# Nanobody variants against a Knr4/Smi1-like protein

The target is a Knr4/Smi1-like domain-containing protein from Alphaproteobacteria.

Target sequence: MTPEDRKSLLVDFNGNPPATPASLRLFEMTAGLALPQDYVDFLRYENGGEGFIGSAYLILWRVEELLELNRAYQVTDYAPGLLLFGSDGGGEAFAFDRRSDIAPVVLVPFVGMDLKLIRPLASTFTAFLEAMPRLSI

Starting nanobody, numbered sequentially rather than by an antibody scheme: EVQLVESGGGLVQAGGSLGLSCSASGLTISSYSLGWYRQAPGKQREFVARIRDDGRTYYADTVKGRFTISRDNAKNTVYLQMNSLKPEDTAVYYCSSDYRGAFFYWGQGTLVTVSS

A model of the two together, with the target as the first chain:
């Protein structure tokens, strides 16, 4: 995704200030995992936020919030292998499915969270963002 | 127990207006974002409007300029004023609350029917 394409896609998205290299390192050290590089690039541009991408409303969490929110939802108990990173605002969570090395983006309900209820959304975080204008959610 | 209870739904003619309200109990809305979603028969639930704890608002393109979300923290209540209603606005309207895009609560919904 070029910087121009990113700006256009995010025109109605209210992003947080960029994540610092220190906060990204702290996440990876504390979690014992690496984030997908395209997601790291996005966080360095805007550390999550909320608003519209196309006609889709979404909330993307700050990197500093990821571990606490995943712990609070007990993701390792209910959907082991997922890392939640946001919400559609309608009861569904966006997650990386880290059971695969490519960590594709999936949708999973917050209530009744279970790996059997996953819906595939995109193969990468970038593809997930680019697909949002065409999704009717 | 947290409860969100919608009211104000009903039958209205196209071009008319309707005000929805949603009363919260079991939580204090001042730290929460609040929203309205709707679901028409045979369709997926769709975003309508959101108001953050800091007062910032978001609207779906389909309702922008016609609908207004507001909150009254003292009454623990969120409102959706719907003007210039169209038959396409017919749906069950759901109130929601969340903390930072997490920990969602939902109301039971209120039916709005817009006749031509």

All structures and outcomes here are computed predictions, and none has been measured at the bench.

## CDR2 beside target E50

The first variant is R52Y. In the starting nanobody, R52 of CDR2 lies against target E50 and forms a salt bridge with it. The variant ranks far worse, leaving the starting design as the current lead. No reliable pose emerges for the tyrosine version, but the likely cost is the missing charge pair, which a neutral ring cannot supply.

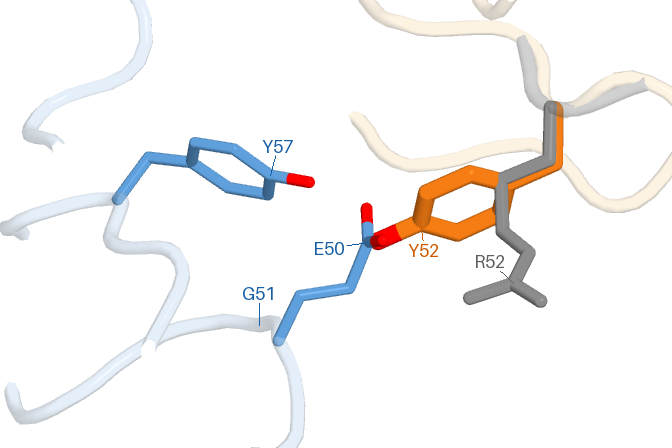
R52Y, laid onto the earlier pose near target E50, G51 and Y57, with the old side chain gray, the new one orange and target residues blue. Dashes in these pictures mark polar contacts in a single prediction; the discussion ignores those that don't recur across predictions.

## CDR3 against target Y73

A102M lengthens a CDR3 alanine that rests on target Y73. The ranking is essentially unchanged, and alanine stays. Methionine reaches target W61, L69, Y73 and F110, but its neighbour, binder F103, comes away from target L69 and A72. The gain and loss may simply cancel.

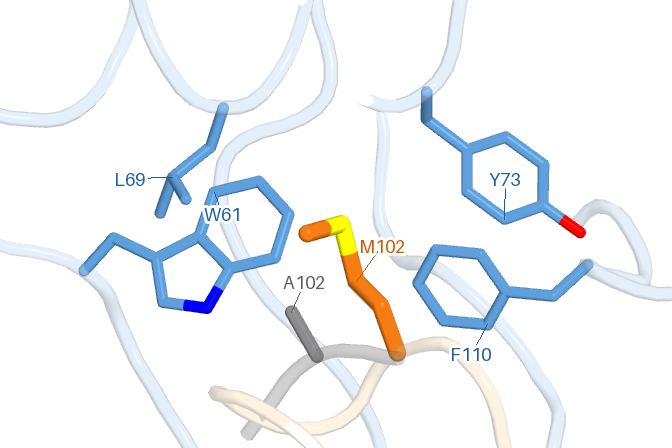
A102M among target W61, L69, Y73 and F110.

## CDR2 around target N14

R56F replaces a CDR2 arginine that only grazes target N14. The modelled interaction gets stronger, and this variant becomes the current lead. The ring settles against N14, probably offering the amide a better packing surface than a flexible, charged chain does.

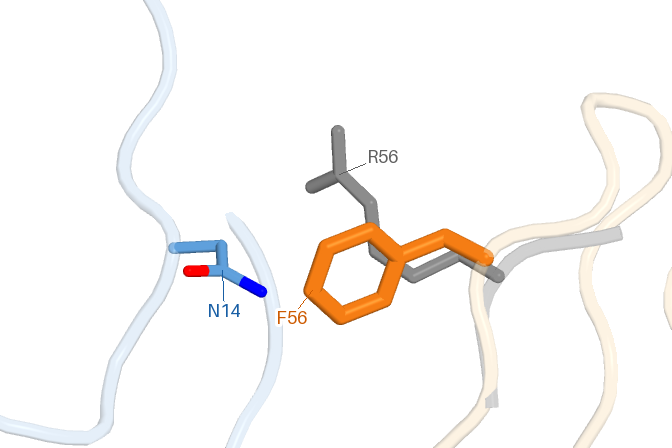
R56F beside target N14.

F56N then exchanges that ring on target N14 for a small polar side chain. It ranks worse, so F56 is kept. Asparagine finds no lasting partner on the target, which suggests that the earlier gain owes something to the ring itself, beyond the removal of arginine.

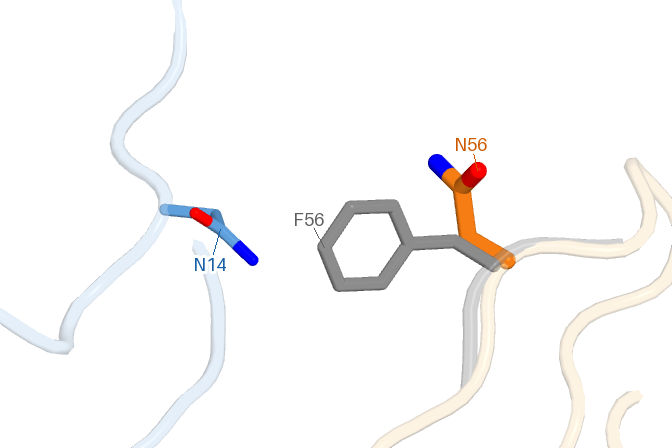
F56N beside target N14.

Y58H alters a CDR2 tyrosine that hydrogen-bonds to target N14 and the E50 backbone while lying across E50, G51, F52 and Y57. The modelled interaction weakens, and the change is dropped. The pose shifts, and of those partners histidine keeps only Y57. Its smaller ring apparently cannot cover the patch or reach the same polar groups.

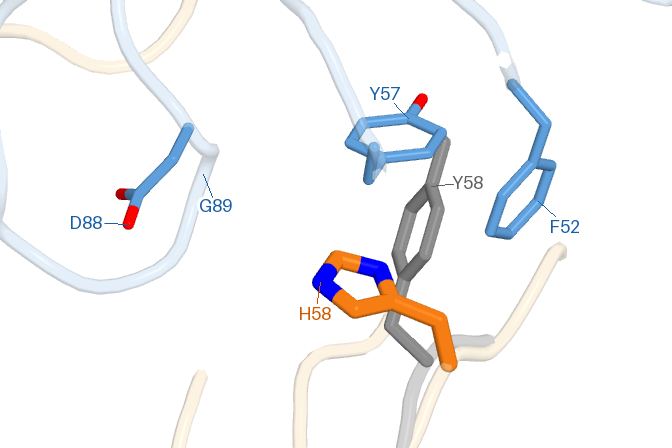
Y58H, with the old binder laid onto the new pose, near target F52, Y57, D88 and G89.

## CDR3 between the target's helix and loops

G101A adds a methyl group to a CDR3 glycine whose backbone hydrogen-bonds to target W61. This ranks worse than the current lead. Alanine holds no steady contact, and over in CDR2, R52 loses its salt bridge to target E50. The loop may need a backbone conformation, or a close approach, that glycine allows more easily.

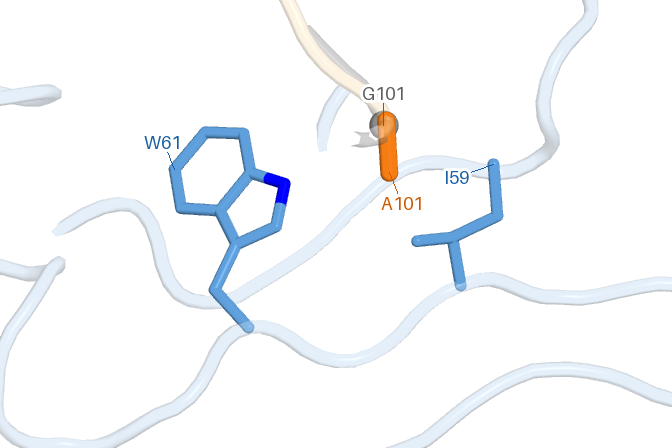
G101A near target I59 and W61.

Next door, A102D puts a carboxylate where alanine touches target W61 and Y73. The modelled interaction gets much weaker, and the lead keeps A102. The complex cannot be placed with confidence. Since the larger methionine is tolerated, size is an unlikely cause; more probably, it is costly to strip water from a charge against aromatic rings.

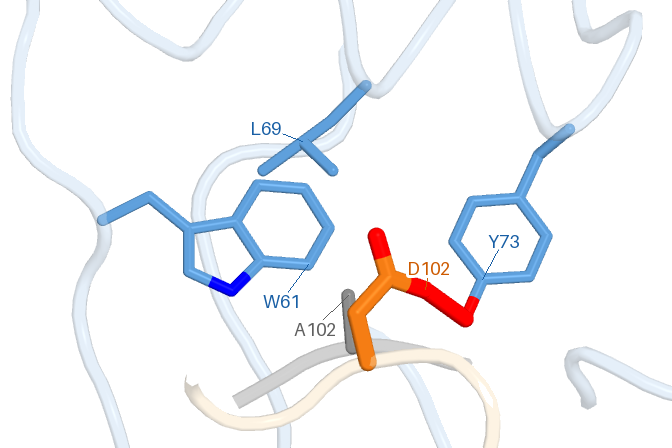
A102D with target W61, L69 and Y73.

F104D brings aspartate to a CDR3 position where phenylalanine lies on target G89. The variant ranks worse and is set aside. Aspartate only brushes target Y73, G91 and F110, while the binder also loses the R52 salt bridge, the G101 hydrogen bond and the packing of F103 on target Y73. A flat ring suits the exposed backbone of a glycine-rich loop, and may steady the surrounding contacts too.

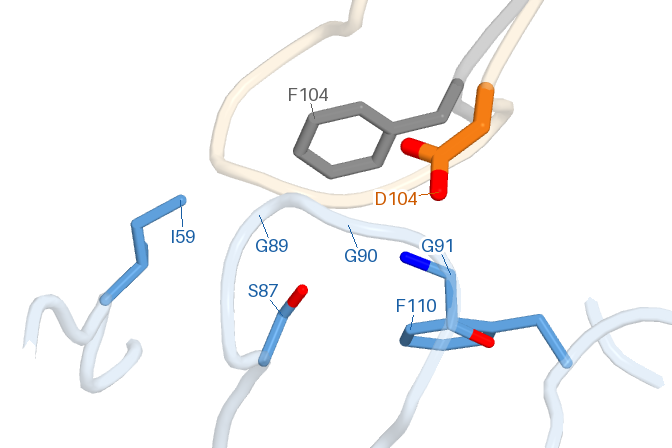
F104D with target I59, S87, G89, G90, G91 and F110.

F103Y adds a hydroxyl to the CDR3 ring that sits on the target's helical residues L69, A72 and Y73, with a backbone hydrogen bond to Y73. It ranks better, making R56F/F103Y the current lead. Tyrosine retains that bond and the packing on L69 and A72. A polar tip may suit a partly exposed site, but no new contact explains the gain.

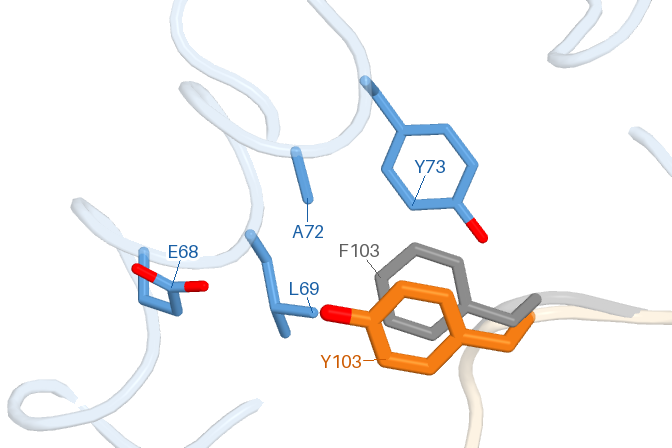
F103Y against target E68, L69, A72 and Y73.

G101F places a large ring on the glycine that hydrogen-bonds to target W61. The result is a much weaker modelled interaction, so glycine remains. Phenylalanine makes no consistent contact, and binder A102 and Y103 both lose target L69. Taken with G101A, this suggests that a side chain here unseats the loop, and a bigger one does more harm.

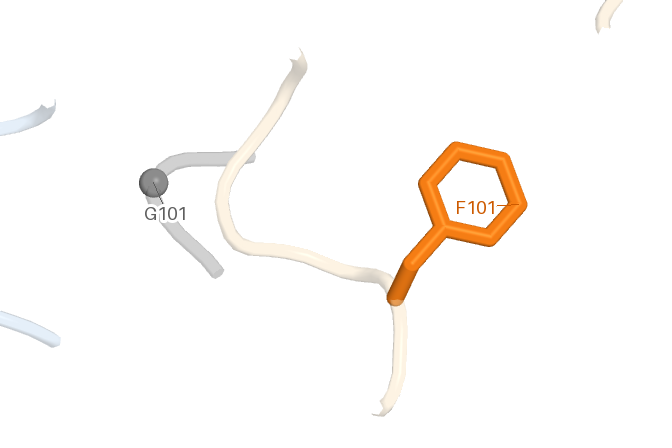
G101F, with the old binder laid onto the new pose and no target residue close enough to draw.

## The strand face and the helix

Back in CDR2, Y58L swaps in a branched aliphatic chain for the tyrosine that bonds to target N14 and E50 and covers E50, G51, F52 and Y57. The variant ranks far worse and is not kept. With no trustworthy pose there are no contacts to inspect, but hydrophobicity alone seems insufficient: leucine has neither a flat face nor a hydroxyl.

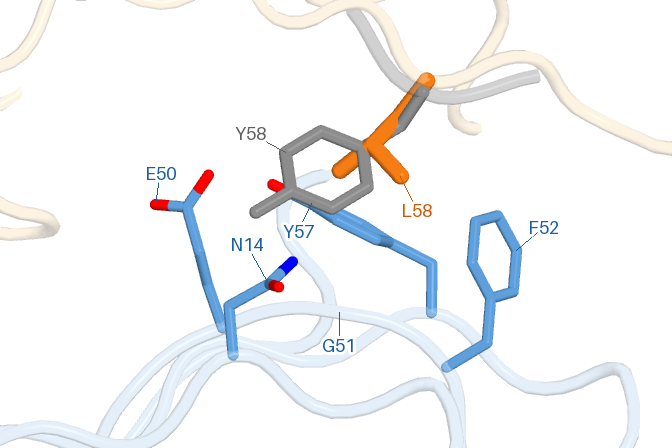
Y58L with target N14, E50, G51, F52 and Y57.

In CDR3, Y103I replaces the ring resting on target L69 and A72. The modelled interaction weakens sharply, and tyrosine stays. Isoleucine preserves the backbone hydrogen bond to target Y73 but loses both packing contacts. Its short, β-branched chain probably cannot reach along the helix as phenylalanine and tyrosine do.

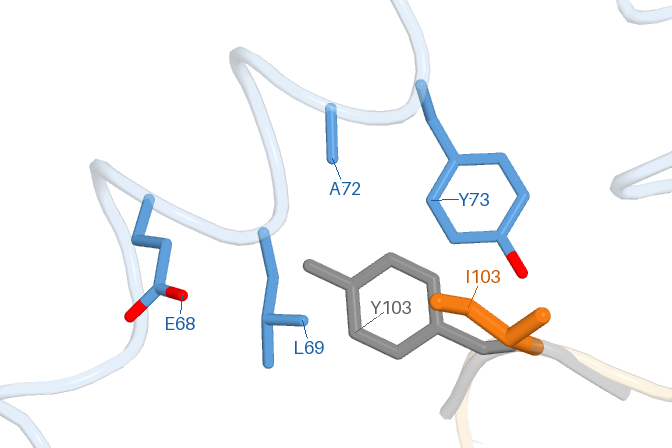
Y103I against target E68, L69, A72 and Y73.

R100T shortens a CDR3 arginine that pairs with target E65 in the starting model but has no persistent contact in the current lead. This one ranks better, and the current lead becomes R56F/R100T/F103Y. Threonine merely skims E65, yet binder F104 gains target S87 and F110, and framework W106 gains target G91. The benefit looks indirect, perhaps because a compact, neutral residue lets the loop seat more closely.

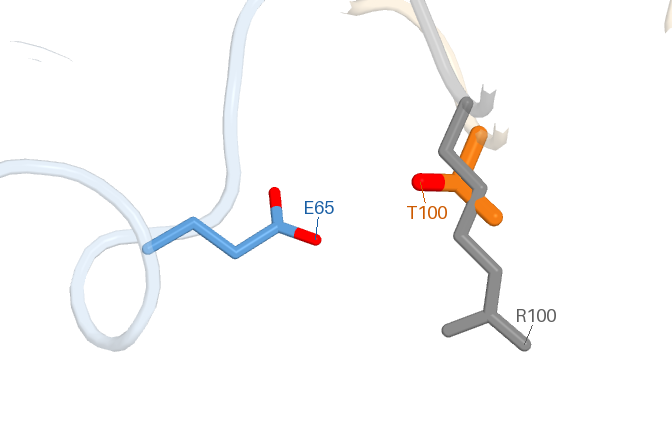
R100T beside target E65.

Y58F removes just the hydroxyl from the CDR2 tyrosine, which still hydrogen-bonds to target N14 and E50 as it lies on the strands. The ranking is far worse, and the lead retains Y58. Phenylalanine contacts target N14, E50, G51, F52 and Y57, but both hydrogen bonds are gone. Further away, binder R45 loses its packing on target G90, and binder F104 loses target S87 and F110. As local packing survives, the hydroxyl probably helps fix the nanobody's orientation, a reading that also fits histidine and leucine.

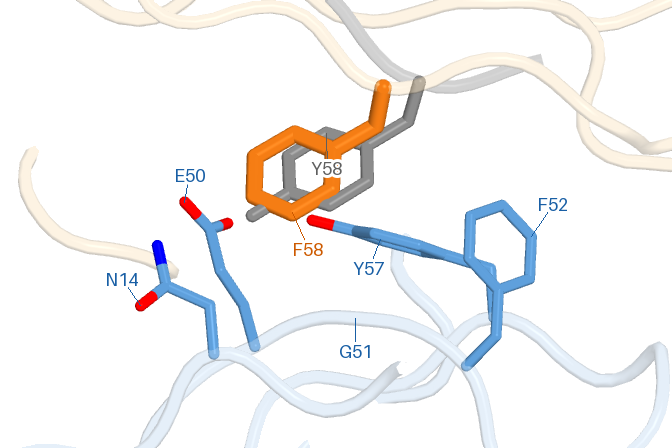
Y58F with target N14, E50, G51, F52 and Y57.

## The glycine-rich loop

F104V shrinks the CDR3 side chain that now spans target I59, S87, G89 and F110. The modelled interaction becomes far weaker, and the change is discarded. No dependable pose is found. Valine is nonpolar but presumably too short to bridge these residues; together with F104D, this points to a need for a large hydrophobic surface.

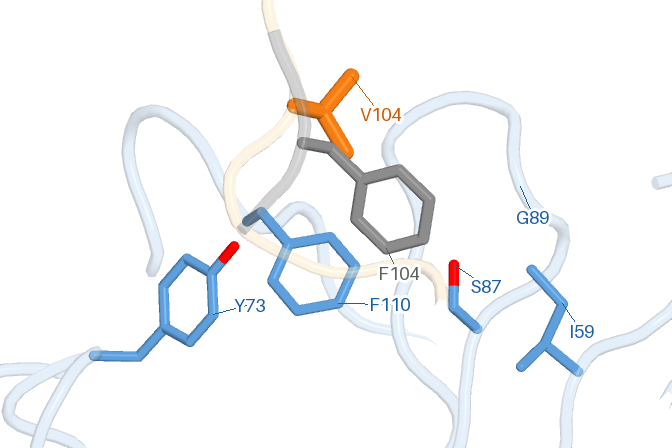
F104V with target I59, Y73, S87, G89 and F110.

## The whole interface

The best design is R56F/R100T/F103Y, which ranks far better than the start and has a confidently predicted interface.

Final sequence: EVQLVESGGGLVQAGGSLGLSCSASGLTISSYSLGWYRQAPGKQREFVARIRDDGFTYYADTVKGRFTISRDNAKNTVYLQMNSLKPEDTAVYYCSSDYTGAYFYWGQGTLVTVSS

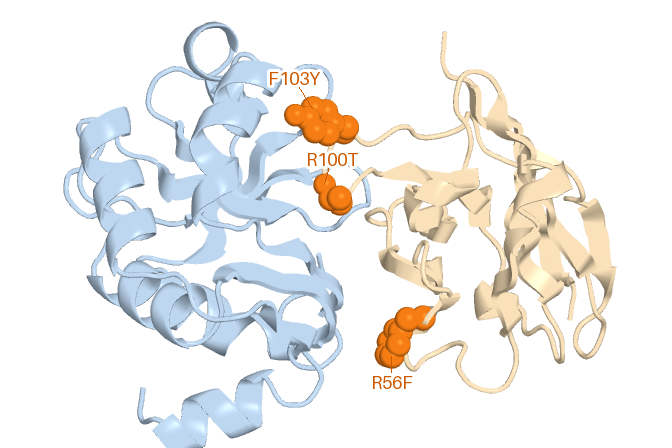
The final complex, with the target pale blue, the binder pale orange and the side chains that differ from the start as orange spheres.

On the target's strands, the predictions favor tyrosine at binder position 58, with both its ring and its hydroxyl, arginine at 52 opposite target E50, and phenylalanine at 56 against target N14. Binder R50 also pairs with target E50, framework F47 covers target F52 and Y57, and framework Y37, R45 and W106 hydrogen-bond to the backbone of the target's D88–G90 stretch, though no variant tests these five.

In CDR3, they favor threonine over arginine at 100, glycine at 101 for the backbone bond to target W61, and a nonpolar residue at 102, where alanine suffices. Rings are preferred at 103 and 104: tyrosine on the target's helix, and phenylalanine between its I59, S87, G89 and F110. The changes to avoid, by these predictions, are aspartate at 102 or 104, a side chain at 101, loss of the charge at 52 or the hydroxyl at 58, and smaller aliphatic residues in place of the rings at 58, 103 and 104.